Tuning a minibinder against a tail fiber assembly protein

The target is a tail fiber assembly protein from Stenotrophomonas, or possibly one domain of it. The binder is a 69-residue miniprotein.

Target sequence: MYAITESGYRAIAPDMPIAQGETRVDILPPSLLARIRSDQVKAERSQRLRATDWTQMPDAPLTALEKAAYQTYRQALRDLPSLQGFPDVPWPTLPTIRDGTANSGEGAVYP

Starting binder: SLSIYEMMEILAVEALKQGKPNKYIWVDLNGNIFLKDSKTGEEQYIGSLFDPKFTPETLRYYFLKFLKQ

Co-folded model of the target and the binder:
């Protein structure tokens, strides 16, 4: 059993009096839990977008392929709330093509 | 093993059994978890609903310690 407000909730024992402004419910509303999870995923999405803002600068040290991969990743982040099953959807994979060369994990000149 | 919600319900009953219904667990809309005392206004952040390291056992430990204060 729970007492809920517009700012949060607490579990209560049966027959425990509730405070002014609290609403007694037997179970937490599924819509409340879904909203909390949705807001958490949106906050994490915003952080992942901010962490990749540098890739969108004209002078970012990236190849054209790397820039396109980050643009695709960032668009997938922006589209997350529109997916069926949101907020229970997989995170897009961060690009790992830091070097676009065939022979190295670094963006260096071939030997 | 118990979910975090099952533990919160058990601990609410325990607080009432100890004659301390003023001490309770509060969860805000961001999933932040607090220990509160309605008599003193005391509030203590103890973790997040969405932290995989914050277990029902961790919640029980903090709340039972809070009941002894």
């Amino acid at each position: 059993m729970y007492a809920i407000t517009e700012s949060g909730y607490r579990a209560i024992a049966p027959d425990m009096p509730i405070a002014q402004g609290e609403t007694r419910v037997d179970i937490l509303p599924p819509s409340l839990l879904a909203r909390i999870r949705s807001d958490q995923v949106k906050a994490e999405r915003s952080q992942r977008l901010r962490a990749t803002d540098w890739t969108q600068m004209p002078d970012a040290p990236l190849t054209a392929l790397e820039k396109a991969a980050y643009q695709t990743y960032r668009q997938a982040l922006r589209d997350l709330p529109s997916l069926q099953g949101f907020p229970d959807v997989p995170w897009p994979t961060l690009p790992t093509i830091r070097d676009g060369t065939a022979n190295s994990g670094e963006g260096a000149v071939y030997p | 093993s118990l979910s975090i919600y099952e533990m919160m319900e058990i601990l609410a009953v325990e607080a009432l059994k100890q004659g301390k219904p003023n001490k309770y667990i509060w969860v805000d809309l961001n999933g932040n978890i607090f220990l509160k005392d309605s008599k003193t206004g005391e509030e203590q952040y103890i973790g997040s609903l969405f932290d995989p390291k914050f277990t029902p056992e961790t919640l029980r430990y903090y709340f039972l310690k809070f009941l002894k204060q």

The site has two parts: the target's N-terminal strands and loops, from Tyr2 to Met16, and a neighboring patch that includes Leu28 and the helical residues Ile36 and Gln40. The starting binder lays its first helix and first strand against the former, while a loop reaches Ile36 and Gln40.

Every structure and outcome here comes from a model's prediction of the interface, with nothing measured in a lab. Each round alters the best design so far, and its substitutions carry forward only if it beats that design.

1. What do the binder substitutions L16V, V27Q and F50Q do together? Helix residue Leu16 rests on target Ala13 and Met16, Val27 pairs its backbone with the target's Tyr9 strand, and loop residue Phe50 covers target Ile36 and Gln40. Result: The set is predicted to impair binding severely. Val16 only grazes its partners, while Gln27 adds a hydrogen bond to Tyr9 and Gln50 makes one to the Gln40 backbone. These bonds may not repay the lost nonpolar surface, though no single substitution can be blamed.

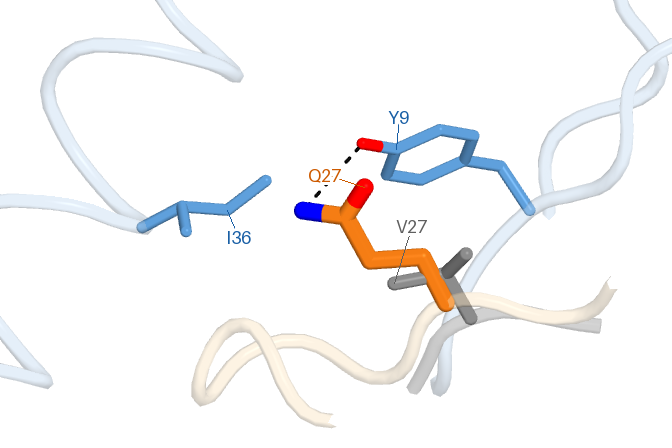
V27Q beside target Tyr9 and Ile36, with the old side chain in gray, the new one in orange and target residues in blue. Dashes in these pictures mark polar contacts in a single prediction; only those that persist from model to model count as bonds in the text.

2. How does L29F fare? Binder Leu29, in the loop after the first strand, touches target Ser7 and shares a backbone hydrogen bond with it. Result: Predicted binding is essentially unchanged, so leucine stays. The ring spreads over Thr5 through Tyr9, Leu32 and Ile36, but the backbone bond disappears. Gain and loss may cancel.

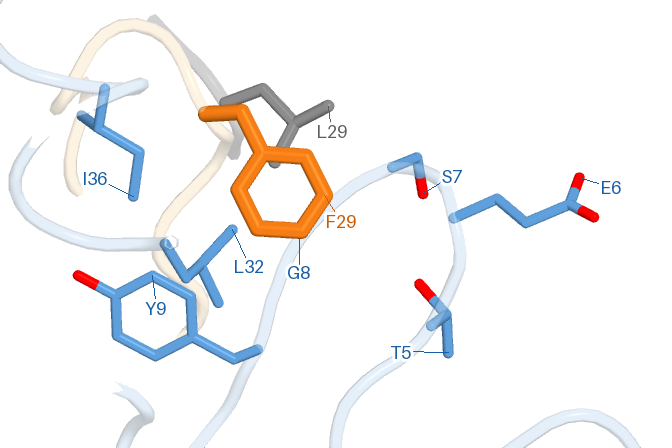
L29F with target Thr5 through Tyr9, Leu32 and Ile36.

3. What about I25V? Ile25, in the binder's first strand, only skims target Tyr9, Arg10 and Ala11. Result: The model sees no real difference. Valine is just as peripheral, which probably makes the missing methyl group unimportant, although binder Met8 now meets those same target residues.

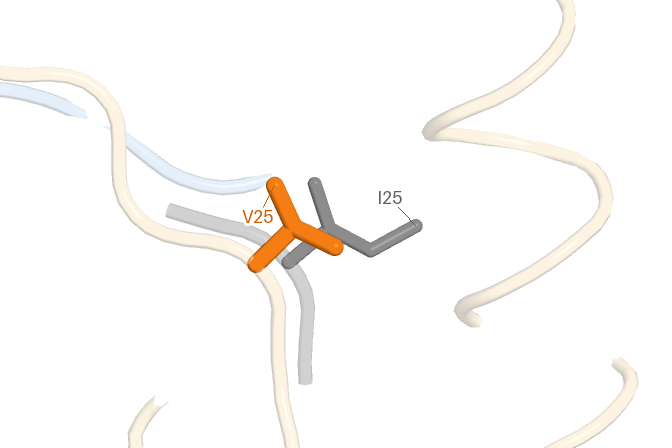
I25V, with no target residue close enough to draw.

4. Does S1D matter? The binder's N-terminal Ser1 has no consistent partner on the target. Result: Binding is predicted to stay about level. Aspartate finds no partner either, so its charge presumably faces solvent.

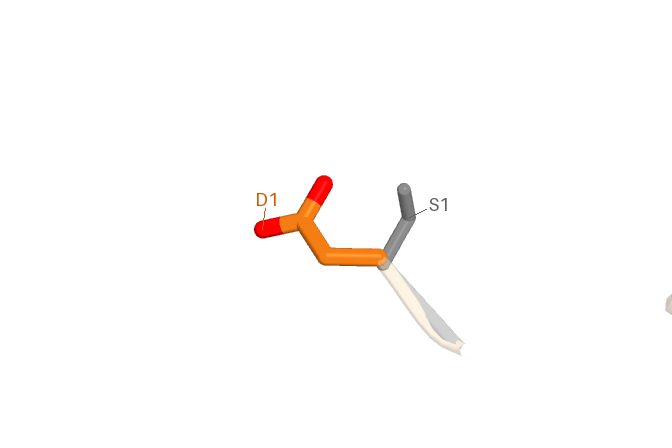
S1D, with the old binder overlaid on the new pose and no target residue near enough to show.

5. What follows from E9D, Y24F and F50Y? The binder's helical Glu9 hydrogen-bonds to target Tyr2, its strand residue Tyr24 lies against Arg10, and Phe50 covers Ile36 and Gln40. Result: Predicted binding hardly moves, and the starting design stands. The shorter Asp9 loses the hydrogen bond, Phe24 keeps Arg10, and Tyr50 adds Asp39. Small effects may offset one another.

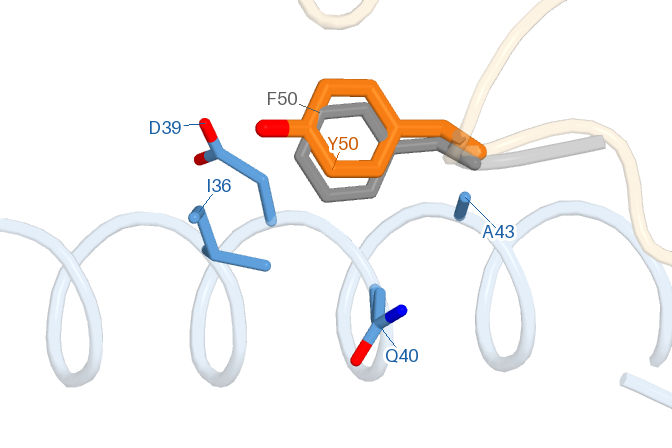
F50Y near target Ile36, Asp39, Gln40 and Ala43, with the old binder overlaid on the new pose.

6. What does P21D do? Pro21, in the loop following the binder's first helix, brushes target Met16. Result: It is predicted to improve binding and becomes the best design so far. Asp21 sits more closely against Met16, while binder Tyr5 loses touch with Tyr9. Aspartate is no obvious match for methionine, so the benefit may come from freeing the loop of proline's constraint.

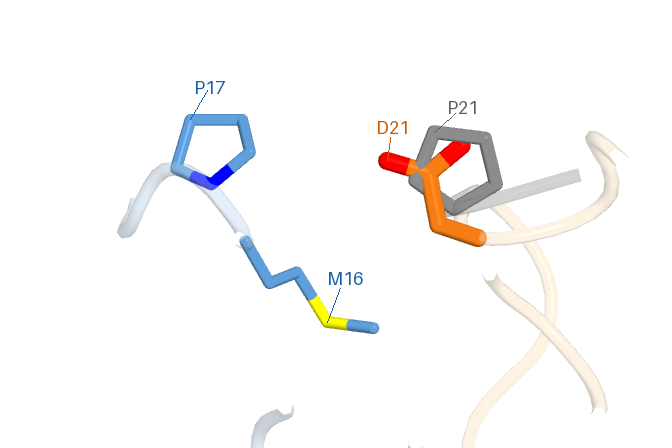
P21D beside target Met16 and Pro17.

7. What happens with Y5V? Tyr5, in the binder's first helix, makes a backbone hydrogen bond to target Tyr2 and reaches Leu28 and Leu33. Result: This substitution is predicted to impair binding. Val5 keeps the bond and leans on Tyr2 but reaches neither leucine. It is probably too short for this nonpolar patch, and branching so near the backbone also suits helices poorly.

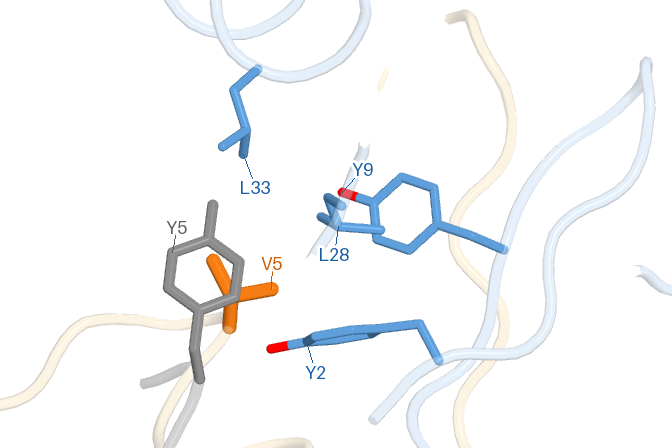
Y5V with target Tyr2, Tyr9, Leu28 and Leu33.

8. Does K53E make a difference? Binder loop residue Lys53 has no lasting contact with the target. Result: The charge reversal is predicted to impair binding. Glu53 has none either, and the only new contact is between binder Tyr5 and target Tyr9, so the contacts do not explain the decline.

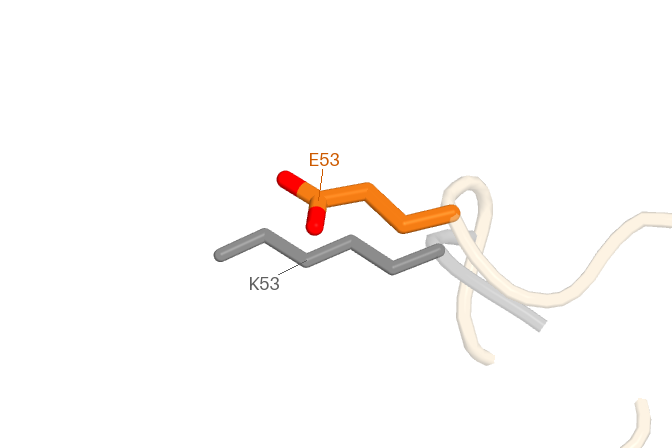
K53E, with no target residue within drawing range.

9. How does Y5F compare? It removes the hydroxyl from binder Tyr5, whose side chain lies against target Leu28 and Leu33. Result: Predicted binding is about the same, and tyrosine remains. Phe5 keeps Leu28 and the backbone bond to Tyr2, trading Leu33 for Tyr9. The hydroxyl appears dispensable.

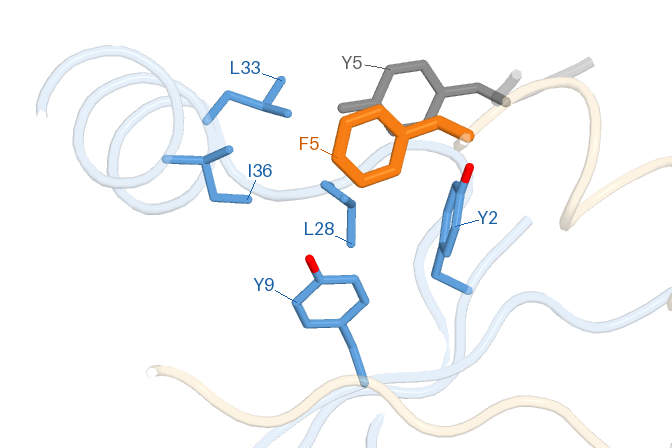
Y5F among target Tyr2, Tyr9, Leu28, Leu33 and Ile36.

10. What comes of L29H, G31V and F50H? Binder Leu29 is bonded to target Ser7, Gly31 in the second strand sits just short of Ile36, and Phe50 touches Ile36, Arg37 and Gln40. Result: Together they are predicted to impair binding sharply. His29 adds a hydrogen bond to the Ser7 backbone, Val31 meets Ile36, and His50 contacts Asp39 and Gln40. Burying polar histidines or crowding the space glycine left open could each be costly.

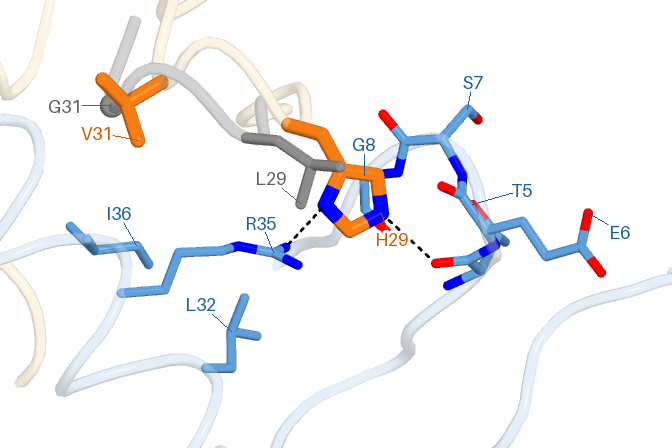
L29H and G31V with target Thr5 through Gly8, Leu32, Arg35 and Ile36.

11. And E9Q, Y24P and L29Y? On the binder, Glu9 bonds to target Tyr2, Tyr24 rests on Arg10, and Leu29 bonds to Ser7. Result: The combination is predicted to impair binding by a wide margin. Gln9 and Pro24 keep their partners, while Tyr29 exchanges the Ser7 bond for bonds to the Thr5 and Gly8 backbones and reaches the target's helix. The contacts show little damage. Proline, which lacks a backbone NH and disrupts strands, is a plausible but untested culprit.

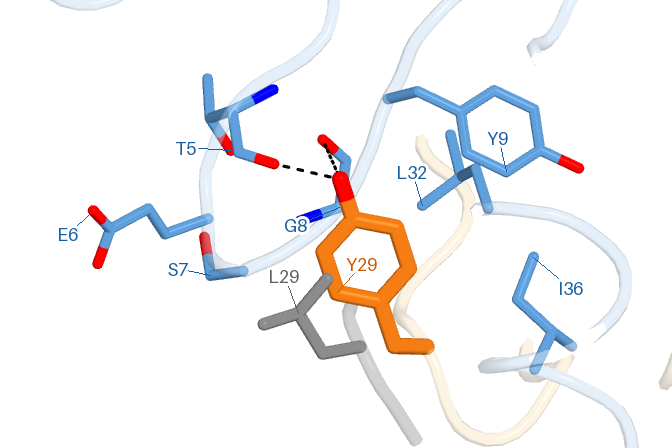
L29Y with target Thr5 through Tyr9, Leu32 and Ile36.

12. What does Y5L bring? Binder Tyr5 still bonds to target Tyr2 through its backbone and covers Leu28 and Leu33. Result: Leucine is predicted to improve binding and joins Asp21 in the best design so far. It keeps the bond and Leu28, while binder Met8 gains Tyr9 and Ala11, and Leu49 gains Ile36. Leucine favors helices and reaches farther than valine, and it may let the binder settle more snugly than a ring does.

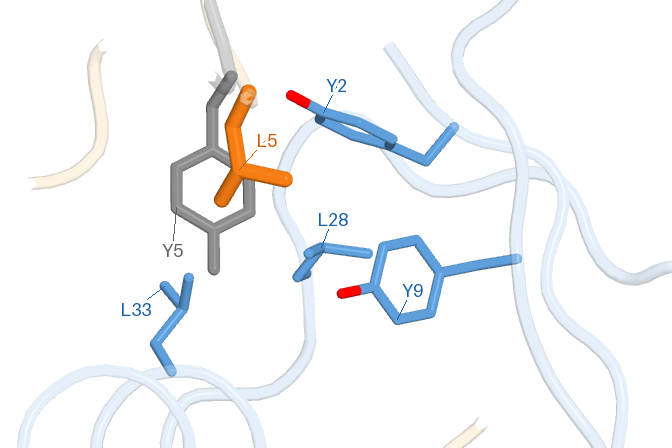
Y5L with target Tyr2, Tyr9, Leu28 and Leu33, the old binder overlaid on the new pose.

13. How do E9V, L29A and K53Y fare? Binder Glu9 hydrogen-bonds to target Tyr2, Leu29 bonds to Ser7 and lies along Ser7 and Gly8, and Lys53 now grazes Gln47. Result: They are predicted to impair binding. Val9 touches Tyr2 and Ala11 without a hydrogen bond, Ala29 retains only its backbone bond, and binder Pro52 loses Ala43. Tyr53 forms a hydrogen bond to Gln47, which apparently cannot make up for these losses.

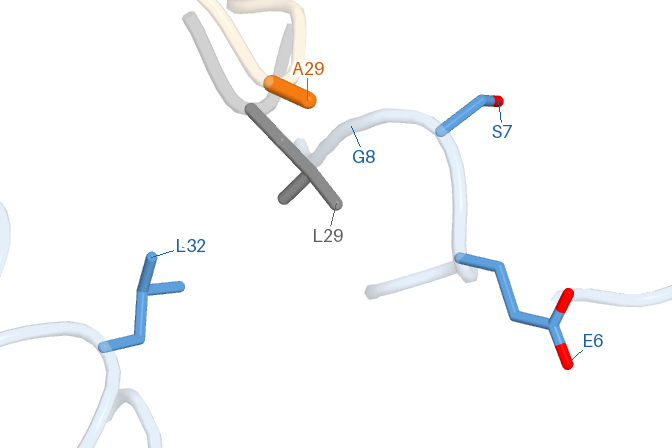
L29A near target Glu6, Ser7, Gly8 and Leu32.

14. What is the effect of M8L, L29V and L49V? The binder's helical Met8 contacts target Tyr9 and Ala11, Leu29 follows Ser7 and Gly8, and loop residue Leu49 touches Ile36 with a backbone bond to Gln40. Result: These substitutions are predicted to impair binding heavily. Leu8 retreats, Val29 loses Gly8, and Val49 no longer holds the target. Binder Val13, Phe50 and Pro52 shed contacts too, suggesting that the shorter side chains together loosen the whole interface.

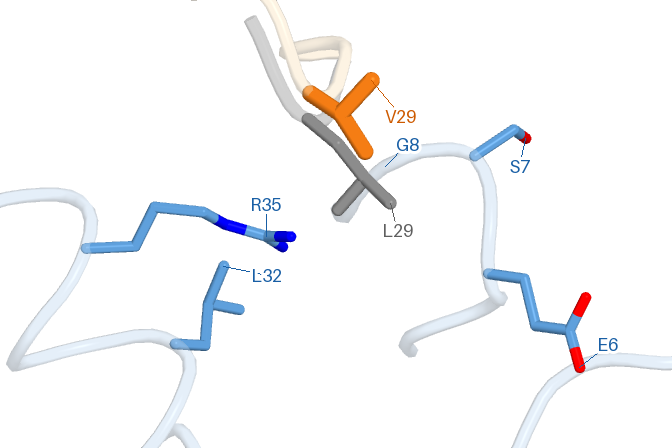
L29V near target Glu6 through Gly8, Leu32 and Arg35.

15. What does F50I change? Binder Phe50 now lies across target Ile36, Asp39 and Gln40. Result: Little, as far as predicted binding goes, and it is not kept. Ile50 holds Asp39 and Gln40 but loses Ile36, while binder Glu9 gains a bond to the target's Met1 backbone. A ring seems optional here.

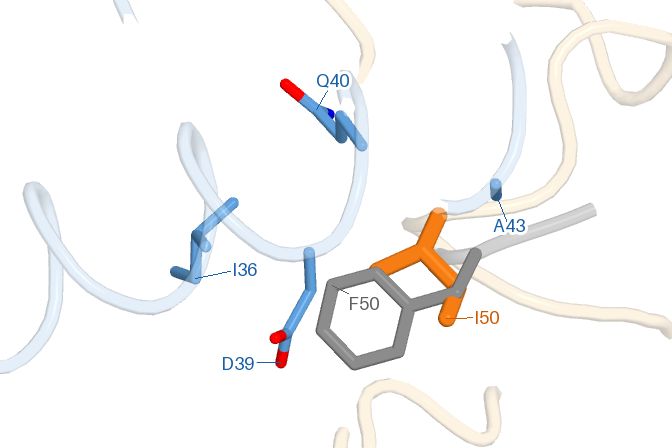
F50I with target Ile36, Asp39, Gln40 and Ala43.

16. What about L2P, L29F and F50Y together? Binder Leu2 has no regular target partner, Leu29 bonds to Ser7 and touches Gly8, and Phe50 spans Ile36, Asp39 and Gln40. Result: The trio is predicted to improve binding, and all three enter the best design so far. Pro2 stays clear of the target, and Tyr50 keeps the same neighbors. Phe29 gives up the Ser7 bond but covers Glu6 through Tyr9 and Leu32, with a backbone bond to Arg35. Bridging loop and helix may help, but L29F alone was neutral in round 2, so the credit belongs to the combination.

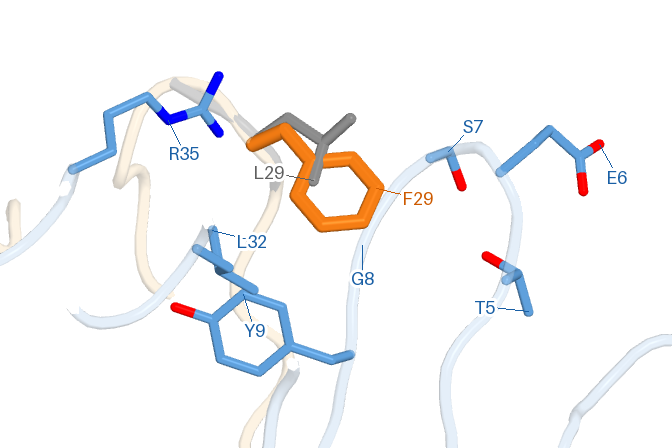
L29F with target Thr5 through Tyr9, Leu32 and Arg35.

17. Does Q44K have an effect? Gln44, in the binder's third strand, makes no persistent target contact. Result: Predicted binding holds steady, and glutamine stays. Lysine is equally detached, probably leaving its charge out of play.

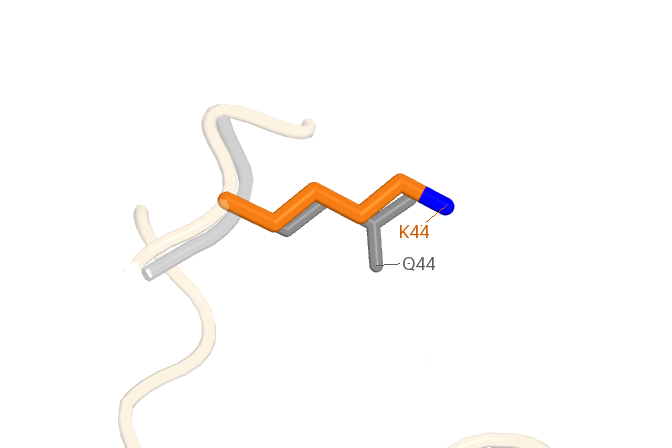
Q44K, with no target residue close enough to appear.

18. What do M8G, Y24T and F29Y do? Binder Met8 touches target Ala11, Tyr24 lies on Arg10, and Phe29 bridges the Ser7 loop and the helix at Leu32 and Arg35. Result: There is no clear change in predicted binding, so none is retained. Gly8 draws away, Thr24 keeps Arg10, and binder Leu5 loses Leu28. Tyr29 swaps the Arg35 bond for bonds to the Thr5 and Gly8 backbones, which may compensate. Tolerance of Tyr29 here strengthens the suspicion of Pro24 in round 11.

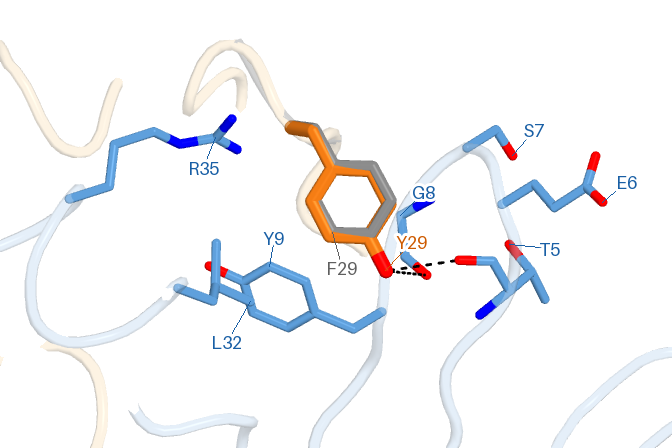
F29Y with target Thr5 through Tyr9, Leu32 and Arg35.

19. How do L16R, D28A and P52A turn out? Binder Leu16 rests on target Ala13 and Met16, strand residue Asp28 skims Ser7 through Tyr9, and loop residue Pro52 meets Ala43, Glu44 and Gln47. Result: The set is predicted to impair binding. Arg16 keeps its neighbors and adds a salt bridge and hydrogen bond with Asp15, Ala28 remains marginal, and Ala52 touches only Gln47. An exposed salt bridge may be worth less than the lost proline contacts, though the effects cannot be separated.

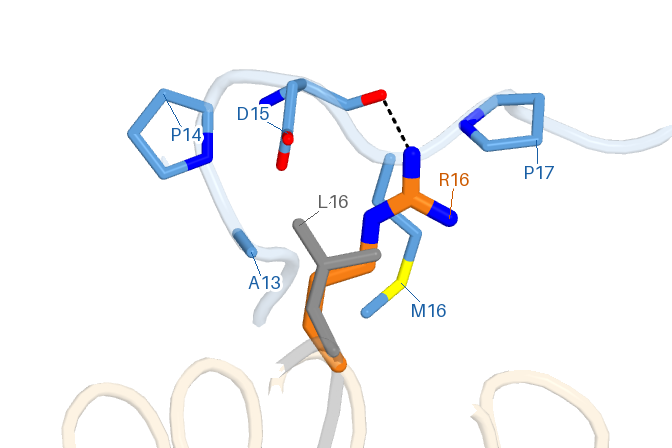
L16R along target Ala13 through Pro17.

The best design overall comes from round 16 and carries L2P, Y5L, P21D, L29F and F50Y. It is predicted to bind far better than the start, with a confidently modelled interface.

Final binder: SPSILEMMEILAVEALKQGKDNKYIWVDFNGNIFLKDSKTGEEQYIGSLYDPKFTPETLRYYFLKFLKQ

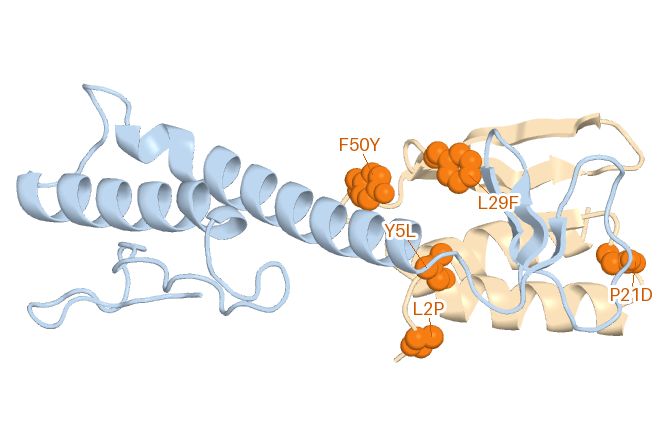
The whole final complex, with the target in pale blue, the binder in pale orange and side chains that differ from the start as orange spheres.

So what does this target want? The predictions favor a binder strand paired with target Tyr9 through Val27, with Trp26 alongside covering Thr5 and Gly8 through Arg10. Tryptophan was never varied, so its role is inferred from contacts. On the binder's helix, they favor leucine at position 5 facing Leu28, a hydrogen-bonding side chain such as Glu9 at Tyr2, and nonpolar Ala12, Val13 and Leu16 along target Ala11 to Met16. In the next loop, aspartate is preferred to proline at position 21.

Toward the target's helix, the predictions favor an aromatic ring at binder position 29, at least in the final combination, with Leu49, a large side chain such as Tyr50, and Pro52 covering Ile36 through Gln47. Binder positions 1, 25 and 44 tolerate the substitutions tried.

The clearest things to avoid are valine at binder position 5 and glutamate at 53. Evidence from combined substitutions also argues against proline at 24, small residues at 29, 49 and 52, and glutamine or histidine at 50. New hydrogen bonds repeatedly fail to rescue predicted binding in designs that give up nonpolar contact.